The target was the CarD-like/TRCF RNAP-interacting domain-containing protein from Eubacteriales.

Target sequence: MSKIKAGDIVGRKSHECDLYFKVMDIRTGEDGSDMAMLKGIDHRLIVFCPLDDLVKIRGTDIEAYWQEVFTRNIKQVKKIIERQEHEHAGNIARALGKINEKHD

Starting nanobody, numbered sequentially along the chain: QVQLVESGGGLVQAGGSLRLSCAASGSTSGIYRMGWYRQAPGKQRELVAAITRRTTTVYADSVKGRFTLSRDNAKNTVYLQMNSLKPEDTAVYYCNVEAGDEYWGQGTQVTVSS

Backbone model:
């Protein structure tokens, strides 16, 4: 069983691994208690959790996650460009119509 | 500390359908990935389909369009709907769960006759 360390990507068991975090720091107290400072990998959230609430996420699963986010972002950018191209074509058509009106 | 109960295997003719299910129990709060692997005689175990909480489902190329993985989070259960089955799909199918440690079901036989 791998020990969780700084740099690992983890989920929280108490939240059913709904979000992924990077382990930023780990403190072991004199009483043996272990706490981790976590920073969200794609969200602005910093939390402090007991180490035993954490599950290490495999590197291949993190790679799959980022691949899906990348694909989704590319699809959204394409939709924005297509809408802008449609609006541009419409503006050109209106401008051409105004030019024709000026020719009496 | 995760127990897996598989069901739904059996014998079916080519072109037929089967639905596998895998229910997880015990310490399930750490489960972040569930899926199915299969192993045919003389071959290495291979991924069939898997889903995490944060991604869509990943499928092996050989089953895309024919198999559908779904997850019931409330029941900690995944289902594998297998349609248009081929003799090449004959294998022992294993439920797999990642929860820090890796867990495997006992396997269920799927046999597709020509």
């Amino acid at each position: 069983m791998s020990k969780i360390k700084a740099g690992d990507i983890v989920g929280r068991k108490s939240h059913e691994c709904d979000l992924y975090f990077k382990v930023m720091d780990i403190r072991t107290g004199e009483d043996g208690s272990d706490m981790a400072m976590l920073k969200g990998i794609d969200h602005r959230l910093i939390v402090f959790c007991p180490l035993d609430d954490l599950v290490k996420i495999r590197g291949t699963d993190i790679e799959a996650y980022w691949q899906e986010v990348f694909t989704r972002n590319i699809k959204q950018v394409k939709k924005i460009i297509e809408r802008q191209e449609h609006e541009h074509a419409g503006n050109i058509a209106r401008a051409l119509g105004k030019i024709n009106e000026k020719h009496d | 500390q995760v127990q897996l109960v598989e069901s739904g295997g059996g014998l079916v003719q080519a072109g037929g359908s089967l639905r596998l299910s895998c229910a997880a129990s015990g310490s399930t709060s750490g489960i972040y990935r569930m899926g199915w692997y299969r192993q045919a005689p003389g071959k290495q175990r291979e991924l069939v389909a898997a889903i995490t909480r944060r991604t869509t489902t990943v499928y092996a190329d050989s089953v895309k369009g024919r198999f559908t993985l779904s997850r019931d989070n409330a029941k900690n259960t995944v289902y594998l709907q297998m349609n248009s089955l081929k003799p090449e799909d004959t294998a022992v199918y294993y439920c797999n769960v990642e929860a820090g440690d890796e867990y495997w079901g006992q396997g269920t036989q799927v046999t597709v006759s020509s």

All structures and effects on binding here are a model's predictions, not measurements.

The first candidate was Y32S+G100E. In CDR1, Tyr32 lay against the target's Cys17, Val55, Ile57 and Asp61, hydrogen-bonding to Asp61 and the Arg58 backbone, while Gly100 in CDR3 grazed Val55 and Lys56. Against the starting design, the pair likely lost heavily on binding. No reliable pose emerged. Removing the ring or crowding the glycine site could each have been responsible.

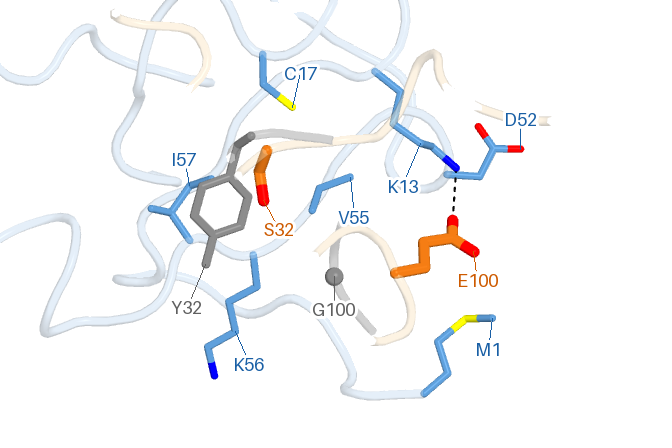
Y32S+G100E near the target's Cys17, Val55, Lys56 and Ile57, with old side chains gray, new ones orange and target residues blue. Dashes in these pictures mark polar contacts in a single prediction; a bond that most other predictions lack is treated as absent in the text.

R53E reversed the charge of a CDR2 arginine that formed a salt bridge with the target's Glu16. The predicted verdict was destabilizing for binding. The model could not place this candidate confidently, perhaps because a glutamate would be repelled by the target's Glu16 and Asp18.

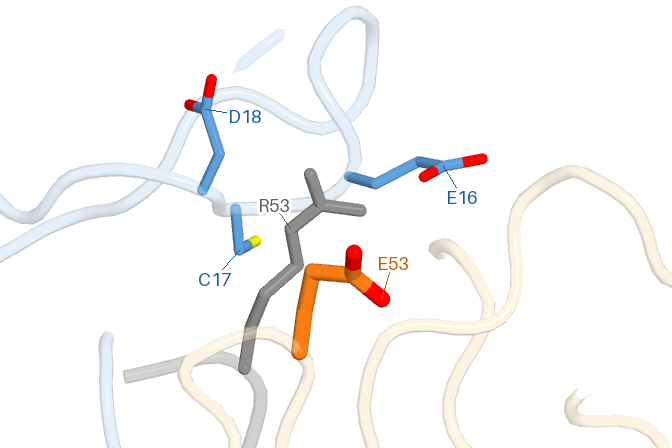
R53E beside the target's Glu16, Cys17 and Asp18.

R54V replaced the neighboring arginine, which contacted the target's Leu19, Tyr20 and Tyr65, hydrogen-bonded to Tyr65 and the Asp18 backbone, and paired with Asp42. The swap seemed to favor complex formation, and the candidate became the parent, the design on which further swaps were made. Val54 gave up the polar bonds but nestled against Asp18, Leu19, Tyr20 and Tyr65, and the binder's Arg53 settled onto Glu16. A compact hydrophobic group may suit this tyrosine-lined patch better than a long, charged one.

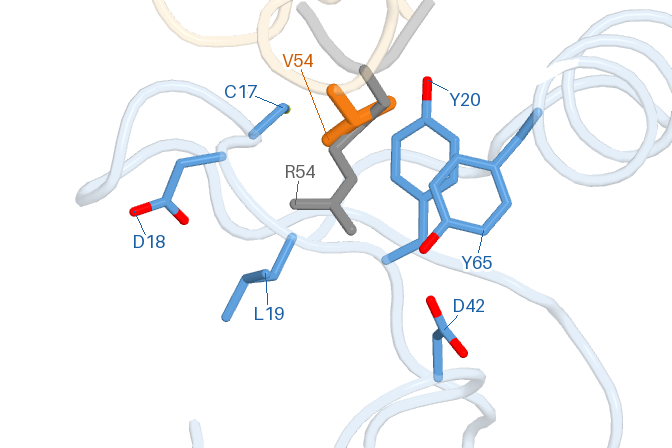
R54V among the target's Asp18, Leu19, Tyr20, Asp42 and Tyr65.

R53P removed the arginine that now rested on the target's Glu16 and Asp18 and still paired with Glu16. Introducing it lowered predicted affinity. Pro53 touched only Cys17. Like glutamate, proline offered no positive charge to this acidic loop, which probably explained the loss.

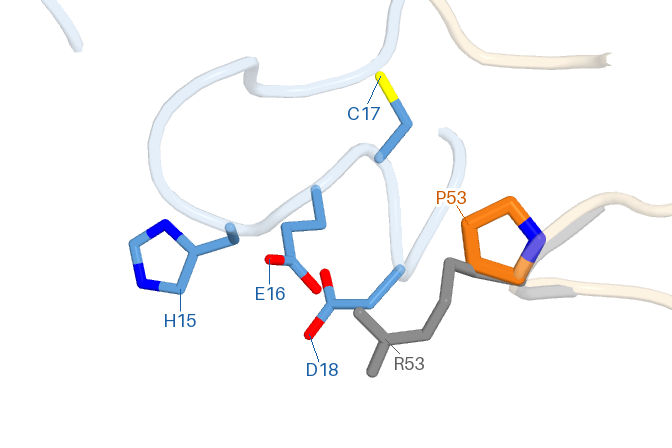
R53P near the target's Glu16, Cys17 and Asp18.

R33K changed the CDR1 arginine that was salt-bridged to the target's Asp61. It likely tied with the parent on binding and was not carried forward. Lys33 kept the bridge and leaned against Asp61, suggesting that either positive side chain could serve.

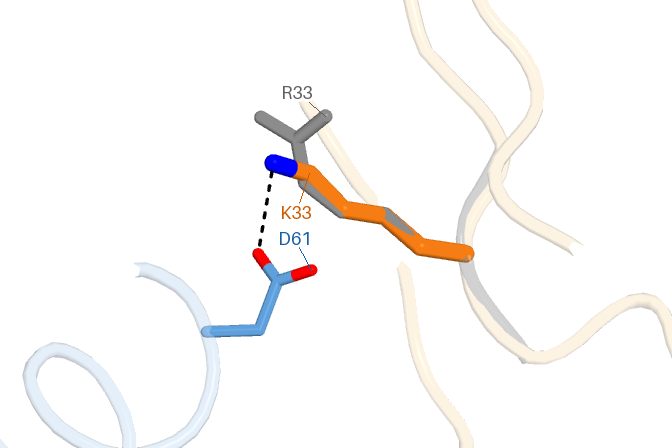
R33K with the target's Asp61.

G30R+R33G altered CDR1 at Gly30, which brushed the target's Lys13 and Val55, and at Arg33, the partner of Asp61. The pair was computed to be strongly destabilizing for binding. No dependable pose was found. The salt bridge could no longer form, and a bulky cation now stood near Lys13, but the two effects could not be separated.

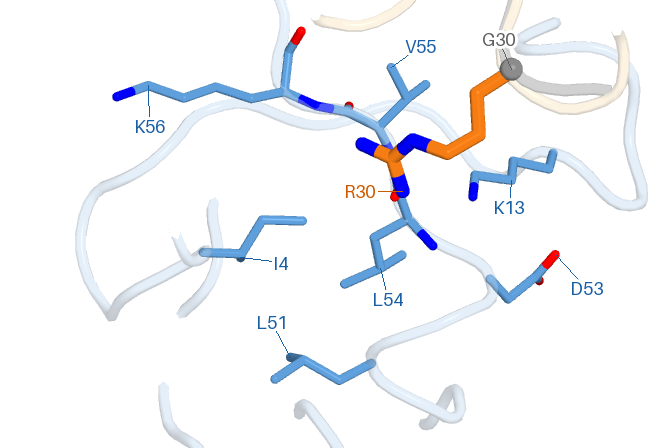
G30R, laid onto the parent's pose, near the target's Lys13, Val55 and Lys56.

G30Y+Y32F put a ring on the lightly contacting Gly30 and took the hydroxyl from Tyr32, a hydrogen-bond partner of the target's Asp61. Relative to the parent, this seemed to disfavor complex formation greatly. The placement was again uncertain, and either crowding at position 30 or the missing hydroxyl might have been the cause.

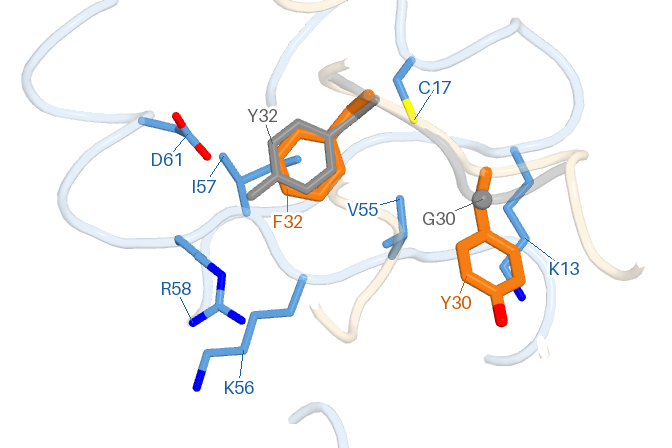
G30Y+Y32F, laid onto the parent's pose, with the target's Lys13, Val55, Ile57, Arg58 and Asp61.

S29W enlarged a CDR1 serine that touched the target's Lys13. Predicted affinity fell sharply. Trp29 reached both Lys13 and Ser14, but the binder's Val54 lost Leu19 and its Arg33 moved near the like-charged Arg58. The large ring may have nudged the binder out of its fit.

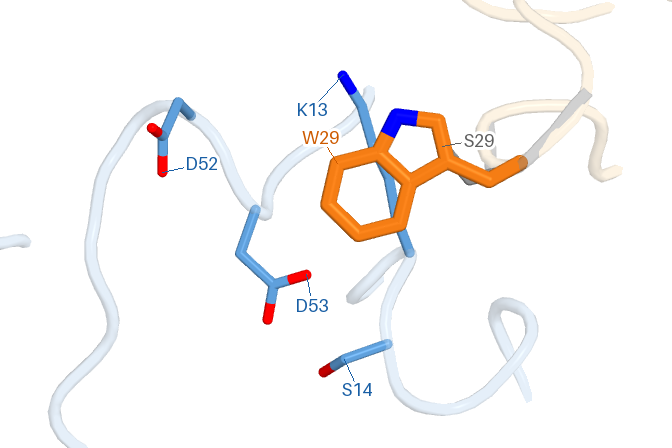
S29W beside the target's Lys13 and Ser14.

Y32F+T55S removed the Tyr32 hydroxyl along with a methyl group from Thr55, a CDR2 residue lying against the target's Tyr65 and Glu68. The candidate likely lost to the parent on binding by a wide margin. It had no trustworthy pose. Lost hydrogen bonding, thinner packing or both could have mattered.

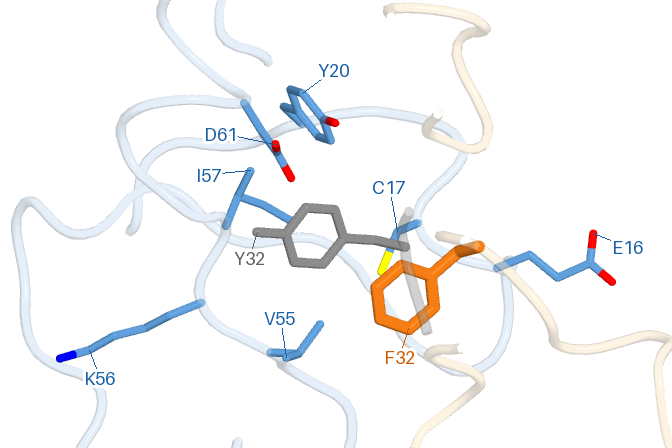
Y32F near the target's Cys17, Val55, Ile57 and Asp61.

V54F put an aromatic ring where valine met the target's Asp18, Leu19, Tyr20 and Tyr65. The modelled verdict was severely destabilizing for binding. Phe54 kept those partners, but the binder's Thr55 left Tyr65 and Glu68, and Thr56 lost its backbone hydrogen bond to Glu68. The extra bulk apparently pushed the adjoining residues off the target's helix.

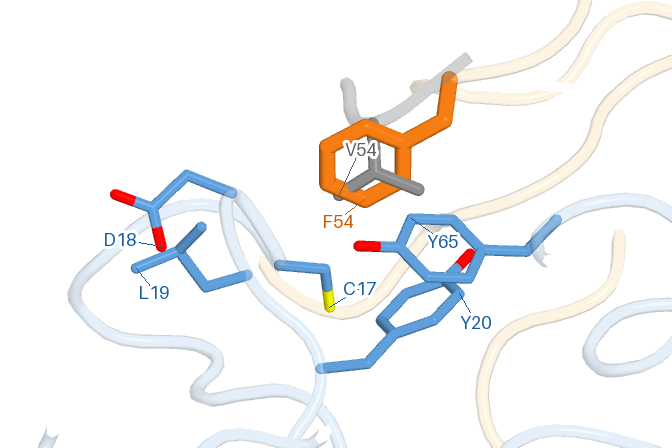
V54F among the target's Asp18, Leu19, Tyr20 and Tyr65.

V54W placed a still larger ring at the same site by the target's Tyr20 and Tyr65. It seemed to disfavor complex formation. Trp54 left the patch and only skimmed Glu16. The binder's Arg53 traded its Glu16 salt bridge for contact with both tyrosines, and Thr55 lost Tyr65. Tryptophan was presumably too big for the space valine filled.

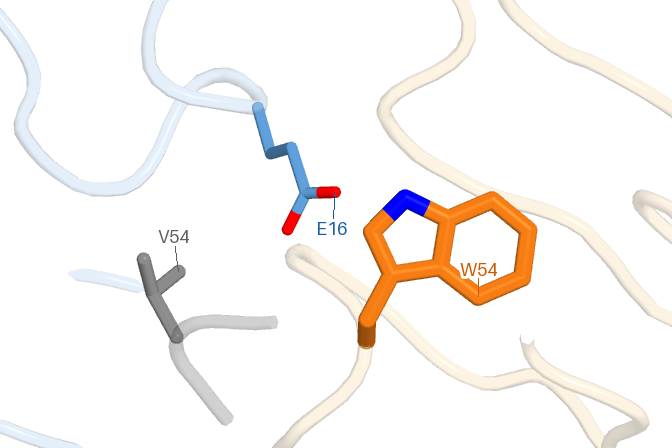
V54W near the target's Glu16, with the parent laid onto the new pose.

Y32I+T55V made two hydroxyl-bearing residues aliphatic: Tyr32, bonded to the target's Asp61 and Arg58 backbone, and Thr55, resting on Tyr65 and Glu68. Introducing them greatly lowered predicted affinity. Ile32 contacted Cys17, Tyr20, Val55 and Ile57 but made no hydrogen bonds. Val55 of the binder kept the threonine's partners, while Thr56 lost its backbone bond to Glu68. Hydrophobic contact apparently could not replace the polar bonds, though neither swap was isolated.

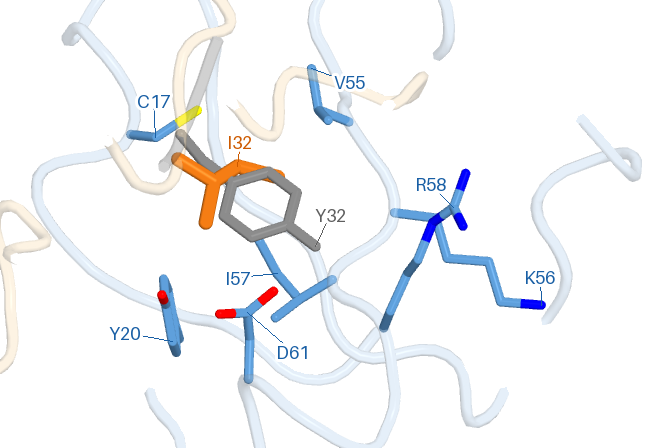
Y32I with the target's Cys17, Tyr20, Val55, Ile57 and Asp61.

I31L reshaped a CDR1 residue that only just reached the target's Cys17. Against the parent, it likely lost badly on binding. Leu31 grazed Glu16 and Cys17, and the binder's Val54 slipped off Leu19. These small contact changes did not explain so large a drop.

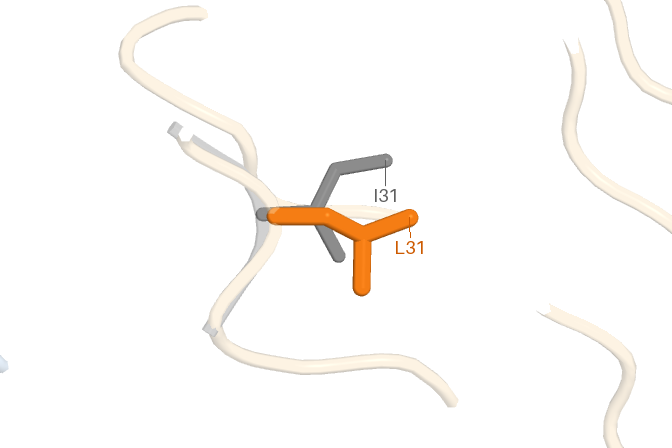
I31L, with no target residue close enough to be drawn.

G30Y was then tried alone, at the glycine that skirted the target's Lys13 and Val55. It was predicted to be highly destabilizing for binding. No convincing pose resulted, so this swap could by itself have accounted for the G30Y+Y32F result. The loop may need glycine's small size or backbone freedom.

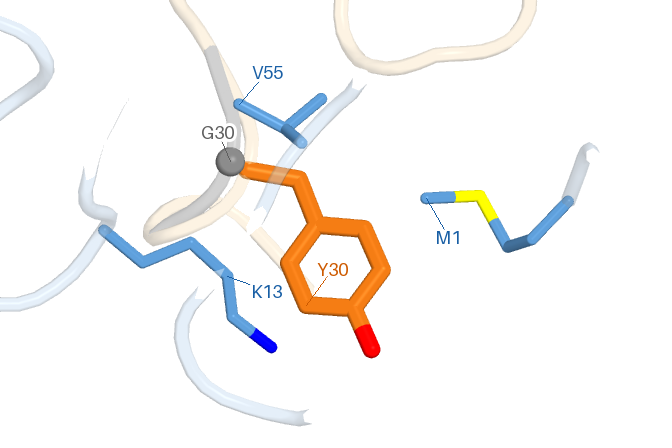
G30Y near the target's Met1, Lys13 and Val55.

E98R+E102D changed CDR3. Glu98 formed a salt bridge with the target's Arg58 but sat near the like-charged Asp61, and Glu102 hardly reached Arg58. The pair seemed to favor complex formation, and this candidate became the parent. Arg98 bridged to Asp61 and lay against Arg58 despite their shared charge, while Asp102 took over the bridge to Arg58. Giving both target charges a CDR3 partner plausibly helped, but neither swap could be credited alone.

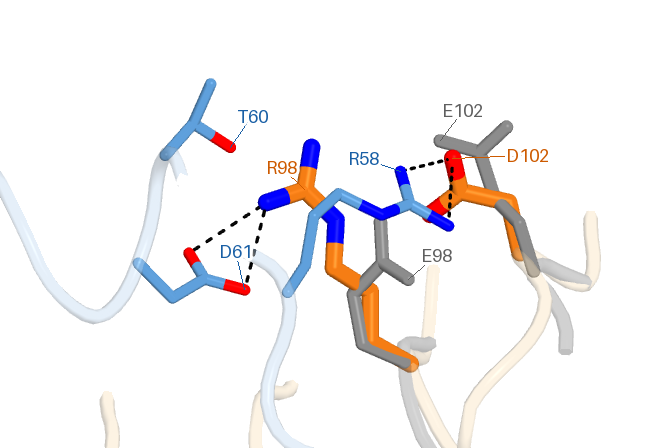
E98R+E102D with the target's Arg58, Thr60 and Asp61.

G100F added a ring to the CDR3 glycine in faint contact with the target's Val55, Lys56 and Arg58. Predicted affinity dropped steeply. Phe100 lay instead on the target's Met1 and Ser2, and the binder's Thr56 lost its packing against Glu68. There may have been too little room beside the target's strand.

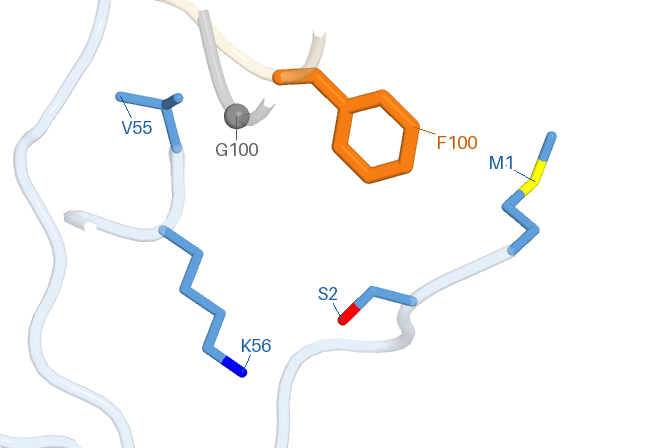
G100F near the target's Met1, Ser2, Val55 and Lys56.

The best design overall carried R54V+E98R+E102D. It was predicted to bind far better than the starting nanobody, with moderate confidence in the modelled interface.

Final sequence: QVQLVESGGGLVQAGGSLRLSCAASGSTSGIYRMGWYRQAPGKQRELVAAITRVTTTVYADSVKGRFTLSRDNAKNTVYLQMNSLKPEDTAVYYCNVRAGDDYWGQGTQVTVSS

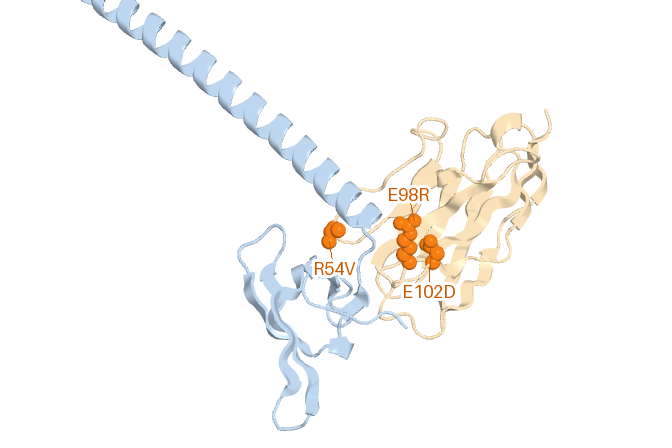
The final complex, with the target pale blue, the binder pale orange and the side chains that differ from the start as orange spheres.

For this target, the predictions favored matched charges and closely fitted side chains. In CDR1, they favored keeping Tyr32, which packed against the target's Cys17 and Ile57 and hydrogen-bonded to Asp61 and the Arg58 backbone, although it was never swapped alone. Position 33 accepted arginine or lysine opposite Asp61. In CDR2, the preferred arrangement was Arg53 facing the target's Glu16, a compact valine at 54 against Tyr20 and Tyr65, and threonines at 55 and 56 along the helix bearing Glu68. In CDR3, Arg98 and Asp102 together complemented the target's Asp61 and Arg58.

The predictions argued against glutamate or proline at binder position 53, large rings at 29, 30, 54 or 100, and even leucine in place of Ile31. Both glycines, at 30 and 100, were best left alone despite their slight contact with the target.